The target, a YfbM family protein: MSLYFHLRAVPPPALRNSATWFQRLFEDDWDTVRRRLDRHLDEMLDQRYADQHALYAGQAQDGPQADVVLGGRPVTHPVPEHPPFLILTAAQVTRVADYLGSTGFETLWRALPATAPPEPEVHSILAAAHRDLTAFYTRTAKYGDAVVKCLLR

The starting design, an 86-residue minibinder: MSEKEREALERVERLFEELKEAIKSGASAEEILRIARELKDAANELLEVSEAGTENRQRAKRVSFQASSVINSGGNIPYERFVANQ

A model of the two together, with the target as the first chain:
């Protein structure tokens, strides 16, 4: 199975929905999902999602830096071996958007510990994901939406 | 949108439909894998020319991950799984 990290904007009341509703959000066919939501904002990170998280969070375990990728309130997945869904409220999404909008990629890159030499490919991948996440969170915050996240196999 | 982006999008859409038909019709795993690898290449080309925050870029990412899922399954993905929103 290919591993990737999926983020979807949802209206805030959807955060009260069941874990099964969240599962369908990520697993149902596109036409079915489109009929349930007015907006179809999403973002996807490849297998380097943990590297992207470390770029923002460093050692932080909460706050907007941690919330960009792996932060959020866990909701147990209906399938026992699957990672939990992670949710951000609309207020958390706004703080993440503000953080990303005030933060330059090169500043983040230079702040990384020098524990591994950066390959040019890694810099390019993380920089592109930073631009994509900034666009996603900025647009999501503009609509006043929340975010549901899922690690997909 | 640029002409490069239009051409890349058209290639992605063509290959996506070809992959969908191959899976639906029960083509061999070898044939499904061949198409999925071509589709992944096409999706990556669209990613190279699409801007952050655009629908074409989101489509390219979604298709790239769908193609990867097919490749990692060894071409043995049920049609219903392929058309799901992952």
């Amino acid at each position: 199975m290919s591993l990737y990290f999926h983020l979807r904007a949802v209206p805030p009341p959807a955060l009260r929905n069941s874990a099964t509703w969240f599962q369908r959000l990520f697993e149902d066919d596109w036409d079915t999902v489109r009929r349930r939501l007015d907006r179809h904002l999403d973002e996807m990170l490849d297998q380097r999602y943990a590297d992207q998280h470390a770029l923002y969070a460093g050692q932080a375990q909460d706050g907007p830096q941690a919330d960009v990728v792996l932060g959020g309130r866990p909701v147990t997945h209906p399938v026992p071996e699957h990672p939990p869904f992670l949710i951000l409220t609309a207020a958390q999404v706004t703080r993440v958007a503000d953080y990303l909008g005030s933060t330059g990629f090169e500043t983040l890159w230079r702040a990384l510990p020098a524990t591994a030499p950066p390959e040019p490919e890694v810099h390019s991948i993380l920089a592109a994901a930073h631009r994509d996440l900034t666009a996603f969170y900025t647009r999501t915050a503009k609509y006043g939406d929340a975010v549901v996240k899922c690690l997909l196999r | 949108m640029s002409e490069k982006e239009r051409e890349a999008l058209e290639r992605v859409e063509r290959l996506f439909e070809e992959l969908k038909e191959a899976i639906k019709s029960g083509a061999s795993a070898e044939e499904i894998l061949r198409i999925a690898r071509e589709l992944k290449d096409a999706a990556n080309e669209l990613l190279e020319v699409s801007e952050a925050g655009t629908e074409n870029r989101q489509r390219a990412k979604r298709v790239s991950f769908q193609a990867s899922s097919v490749i990692n399954s060894g071409g043995n993905i049920p049609y219903e799984r392929f058309v799901a929103n992952q």

The target site combines acidic residues (Asp42, Glu43, Asp132) with aromatic and nonpolar ones (Tyr4, Trp30, Met44). The binder meets it mainly through helix 3, where Arg57, Lys61 and Arg62 form salt bridges, Gln58 makes hydrogen bonds and Phe65 supplies nonpolar packing. None of these binders has been made or assayed, so all structures and outcomes are computed. Each variant mutates the parent sequence, the best binder so far.

The first variant, Thr54Ile with Gln58Phe, is predicted to impair binding severely. Loop residue Thr54 has no lasting contact, but Gln58 hydrogen-bonds to the side chain and backbone of target Asp42, which a phenyl ring cannot do. That loss may contribute, although the variant has no reliable bound model.

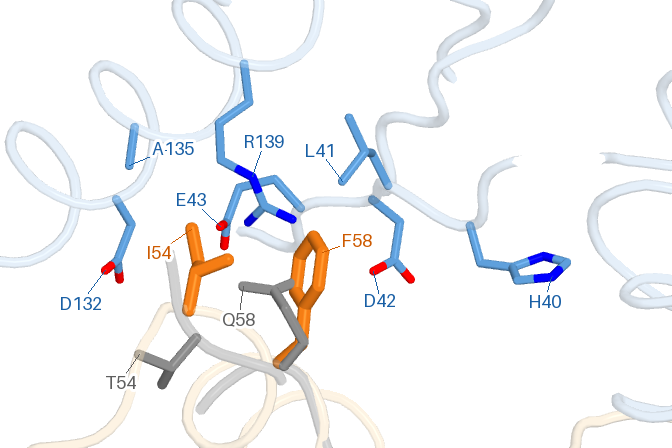
Gln58Phe and Thr54Ile overlaid on the parent's pose near target Asp42 and Arg139, with old side chains gray, new ones orange and target residues blue. Dashes in these pictures mark polar contacts in a single prediction; the text counts only contacts that most of the models share.

Gln58Arg, Gln66Lys and Asn72Asp, all in helix 3, are together expected to help. Arg58 lies against target Leu41 and Asp42, replacing neutral hydrogen bonds with a salt bridge to Asp42. Where Asn72 only grazes the target's N-terminus, Asp72 rests on Met1 and hydrogen-bonds to Ser2. Lys66 finds no partner. This variant becomes the parent sequence.

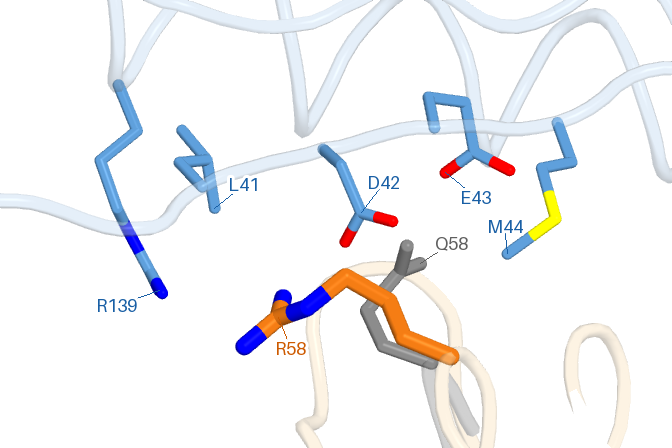
Gln58Arg beside target Leu41, Asp42 and Arg139.

Reverting two of those positions, with Arg58Gln and Asp72Asn, is predicted to impair binding. The salt bridge from position 58 to target Asp42 disappears, as do the hydrogen bonds to target Ser2. Since Lys66 stays, the benefit appears to depend on Arg58, Asp72 or both.

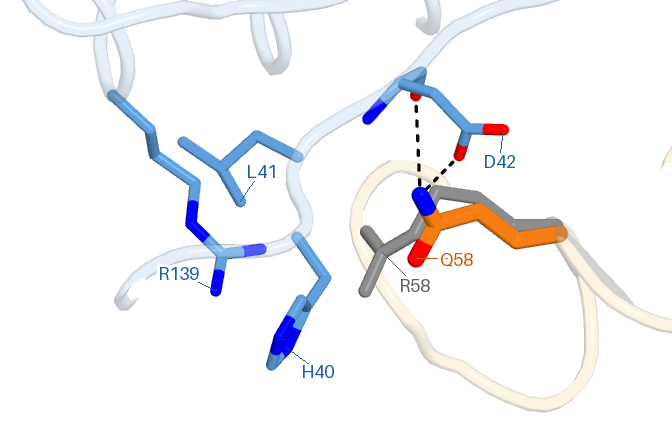
Arg58Gln beside target Leu41 and Asp42.

Ala84Leu and Gln86Arg, in the binder's tail, leave predicted binding about the same. Position 84 only skims the target either way. Position 86 trades a hydrogen bond to target Arg8 for a salt bridge with Glu27 and a bond to the Arg153 backbone, while binder Phe65 loses its contact with Arg153. Gains and losses may cancel, and neither mutation is kept.

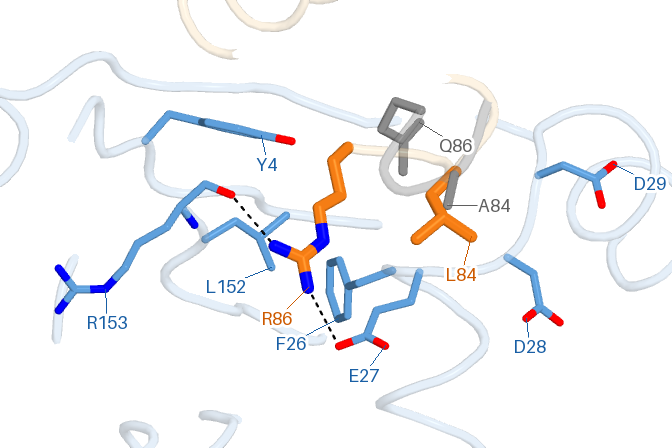
Gln86Arg and Ala84Leu near target Glu27, Asp29 and Arg153.

Combining Arg58Asp, Lys61Asn and Arg62Tyr is expected to hurt badly. In the parent sequence, both arginines pair with target Asp42, and Lys61 bridges target Glu43 and Asp132. The variant cannot be placed with confidence, plausibly because it strips these positive charges from a helix facing acids and adds a negative one.

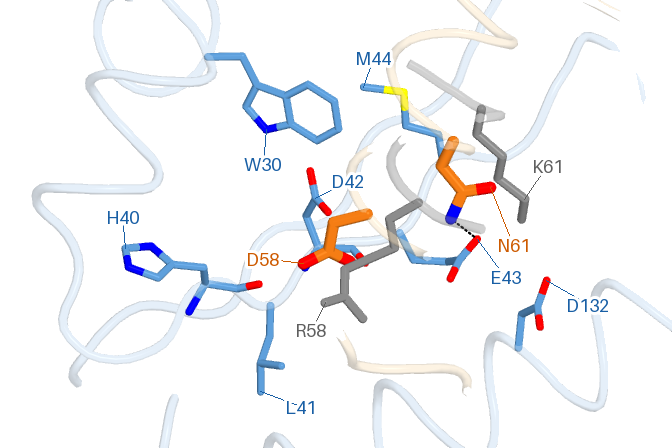
Arg58Asp and Lys61Asn near target Asp42, Glu43 and Asp132.

With Arg58Asp, Ala84Arg and Asn85Arg, predicted binding is greatly impaired. Asp58 puts a carboxylate beside target Asp42 and Glu43, turning attraction into likely repulsion. The tail does gain salt bridges, Arg84 to target Glu27 and Arg85 to target Asp42, but Arg85 also approaches the target's positive Arg8. Added salt bridges need not yield a net gain.

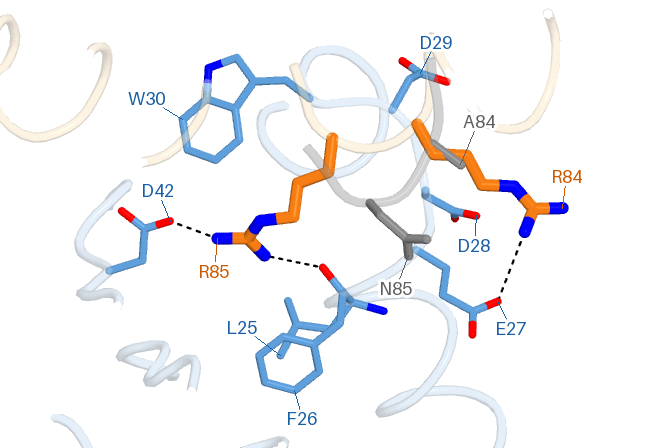
Asn85Arg and Ala84Arg near target Glu27, Asp28 and Asp42, with the parent overlaid on the new pose.

The pair Lys61Tyr and Arg62Lys is predicted to hurt severely. No dependable pose emerges, so the old contacts are the only guide. Tyrosine lacks the charge that holds Lys61 between target Glu43 and Asp132. Lysine at 62 keeps its charge but lacks arginine's flat guanidinium group, which may suit lying on target Trp30 while pairing with Asp42.

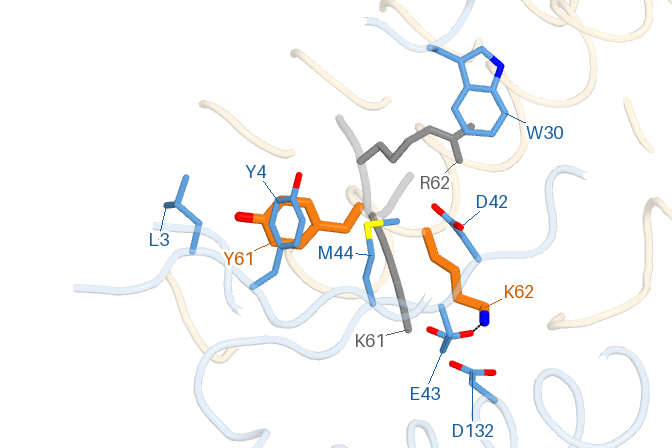
Lys61Tyr and Arg62Lys among target Trp30, Asp42, Glu43 and Asp132.

Glu55Asp, Arg62Glu and Phe65Leu are expected to impair binding. Glu62 gives up both target Trp30 and Asp42 and merely brushes Met44. Leu65 still meets target Tyr4 but exchanges Arg153 for Met44, and position 55 loses only a glancing contact. The charge reversal looks the likeliest cause, though it is not isolated.

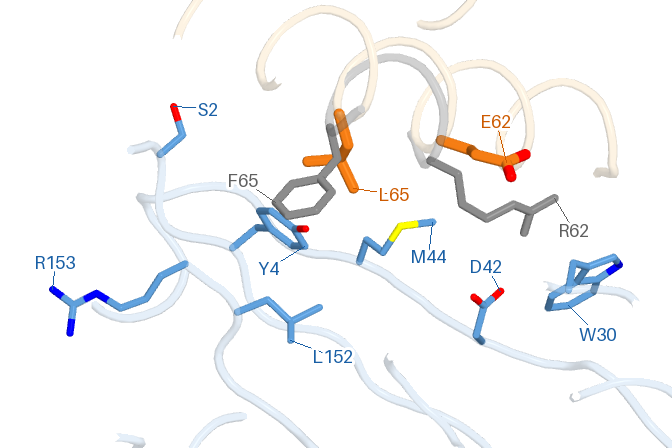
Phe65Leu and Arg62Glu near target Tyr4, Trp30, Asp42 and Met44.

A variant carrying Arg58Asp, Arg62Glu and Val83Ile is predicted to impair binding sharply. Both arginines that pair with target Asp42 become acids, and repulsion could explain why no credible complex is found. Val83, in helix 4, hardly reaches target Asp29, so its replacement probably matters less.

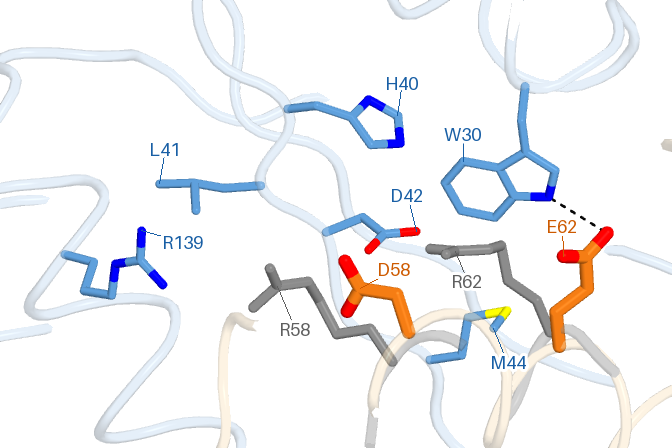
Arg58Asp and Arg62Glu near target Trp30, Leu41 and Asp42.

Next come Glu55Asp, Arg58Gly and Phe65Tyr, which are expected to hurt. Gly58 has no side chain to offer target Leu41 or Asp42, and glycine also tends to destabilize helices. Tyr65 fits against target Tyr4, Met44 and Leu152 and hydrogen-bonds to the Arg153 backbone, while Asp55 makes no stable contact. Any gain from the tyrosine seems too small to cover the losses.

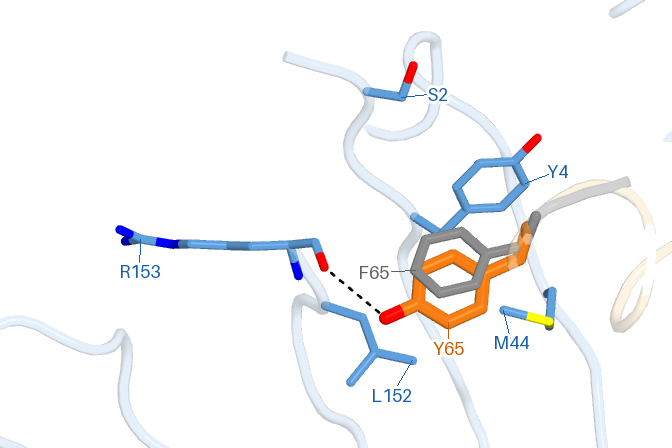
Phe65Tyr among target Tyr4, Met44, Leu152 and Arg153.

For Ala52His, Glu55Ser and Arg62Met, the prediction is a large impairment. In the loop before helix 3, His52 keeps alanine's contact with target Arg131, adds Ala128 and hydrogen-bonds to Asp132. Ser55 has no partner. Met62 settles on target Met44, abandoning Trp30 and Asp42, which suggests that a long nonpolar chain is a poor substitute for this arginine.

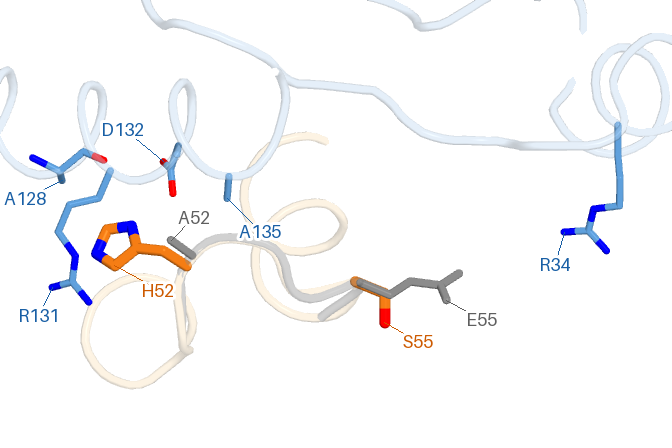
Ala52His and Glu55Ser near target Arg34, Ala128, Arg131 and Asp132.

Ser68Asn and Ser69Gln are predicted to improve binding. Both serines, on helix 3, scarcely reach the target. The longer amides apparently close the gap: Asn68 hydrogen-bonds to target Tyr4, and Gln69 to the backbone of target Arg153. Elsewhere, binder Arg81 gains a bond to that same backbone, Asn85 bonds to target His6, and Ala84 rests on target Glu27. Both mutations enter the parent sequence.

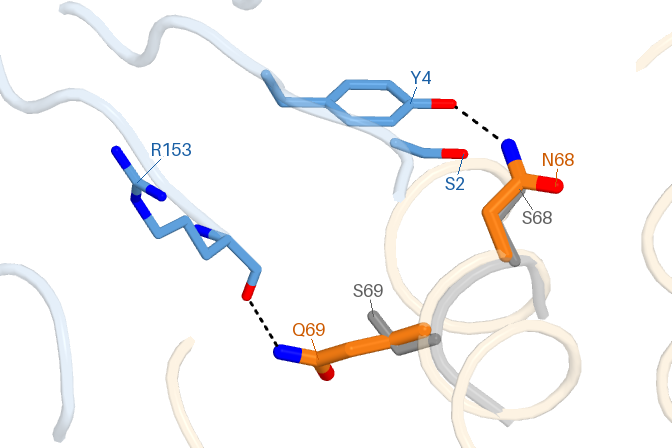
Ser68Asn and Ser69Gln beside target Ser2, Tyr4 and Arg153.

Together, Arg57Met, Arg58Tyr and Arg81Tyr are expected to hurt greatly. The parent's Arg57 and Arg58 form salt bridges with target Asp132 and Asp42, respectively, and Arg81 reaches from helix 4 to the backbone of target Arg153. Neutral replacements cannot preserve the salt bridges, but without a trustworthy pose the loss cannot be apportioned.

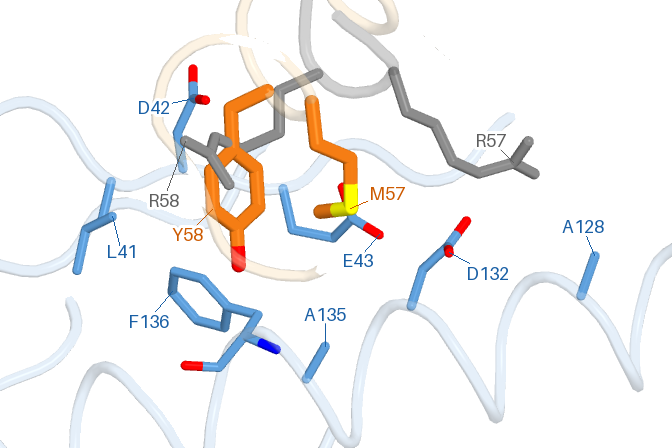
Arg58Tyr and Arg57Met near target Leu41, Asp42 and Asp132.

Pairing Arg62Glu with Asn85Ser strongly impairs predicted binding. Glu62 loses the salt bridge to target Asp42 and most of its contact with Trp30. Ser85 hydrogen-bonds along the target backbone from Phe26 to Asp28, but drops asparagine's bonds to His6 and Arg8. Binder Arg58 and Gln69 also lose contacts, so the disturbance seems to spread along helix 3.

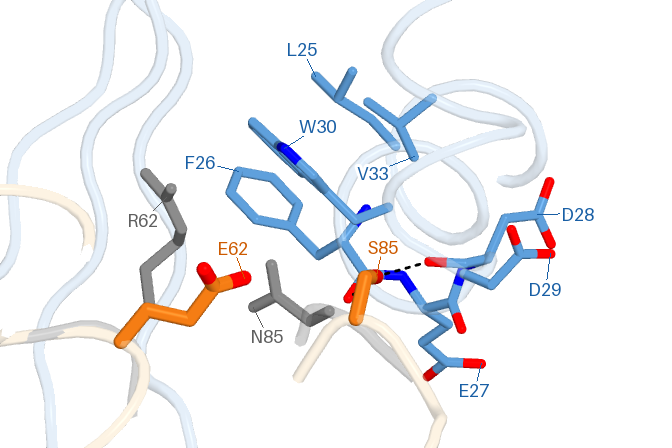
Asn85Ser and Arg62Glu near target Phe26, Asp28 and Trp30.

Leu19Ala in helix 1, Asn76Lys in a loop and Glu80Lys in helix 4 are jointly expected to help. None of these positions has a steady target contact before or after, so direct contacts do not explain the result. Binder Asn85 gains hydrogen bonds to target Trp30, and a more positive binder may suit the acidic site. All three mutations are carried forward.

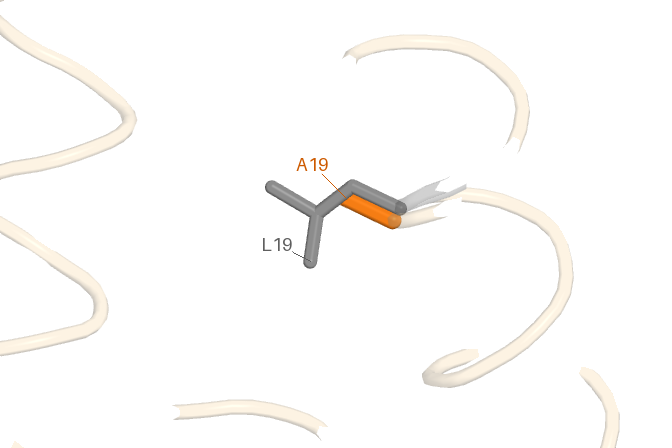
Leu19Ala, with no target residue close enough to draw.

Lys61Asn, Ser64Ile and Phe65Val are predicted to impair binding heavily. Asn61 manages a hydrogen bond to target Glu43 but forfeits lysine's salt bridges and its hold on target Met44. Ile64 loses serine's hydrogen bond to target Tyr4. The smaller Val65 still touches target Tyr4 and Met44 but no longer Leu152 or Arg153. Any of these losses could contribute.

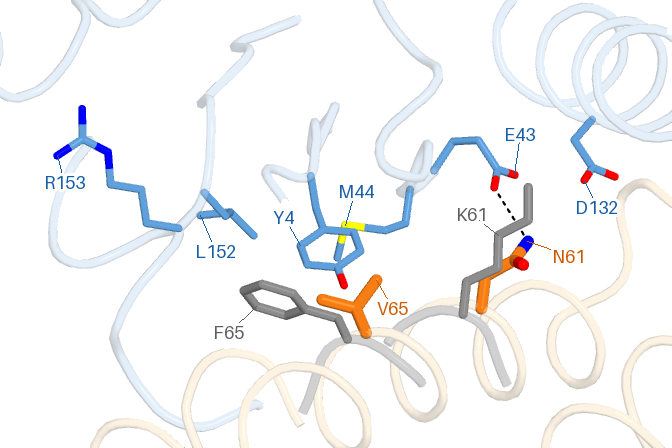
Lys61Asn and Phe65Val among target Tyr4, Glu43, Met44 and Asp132.

The best design therefore carries Leu19Ala, Gln58Arg, Gln66Lys, Ser68Asn, Ser69Gln, Asn72Asp, Asn76Lys and Glu80Lys, and it is predicted to bind far better than the starting design.

Its sequence is: MSEKEREALERVERLFEEAKEAIKSGASAEEILRIARELKDAANELLEVSEAGTENRRRAKRVSFKANQVIDSGGKIPYKRFVANQ

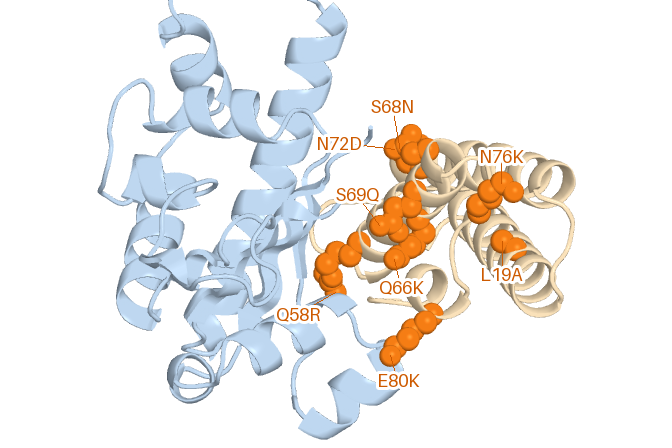
The final complex, with the target pale blue, the binder pale orange and side chains that differ from the start as orange spheres.

Against this target, the predictions favor a helix that presents positive charge to the acidic patch: Arg57 to target Asp132, Lys61 to target Glu43 and Asp132, and Arg58 and Arg62 to target Asp42. Further along, they favor a large aromatic residue such as Phe65 against target Tyr4, Met44 and Leu152. Around it belong polar side chains with enough reach to hydrogen-bond: Ser64 and Asn68 to target Tyr4, Gln69 and Arg81 to target Arg153, Asp72 to target Ser2, and the tail's Asn85 to target His6, Arg8 and Trp30.

The mutations come in groups, so individual roles remain inferences. Still, the predictions consistently disfavor variants that replace Arg58, Lys61 or Arg62, including every one with an acid at 58 or 62, and extra contacts at the edge of the site do not rescue them.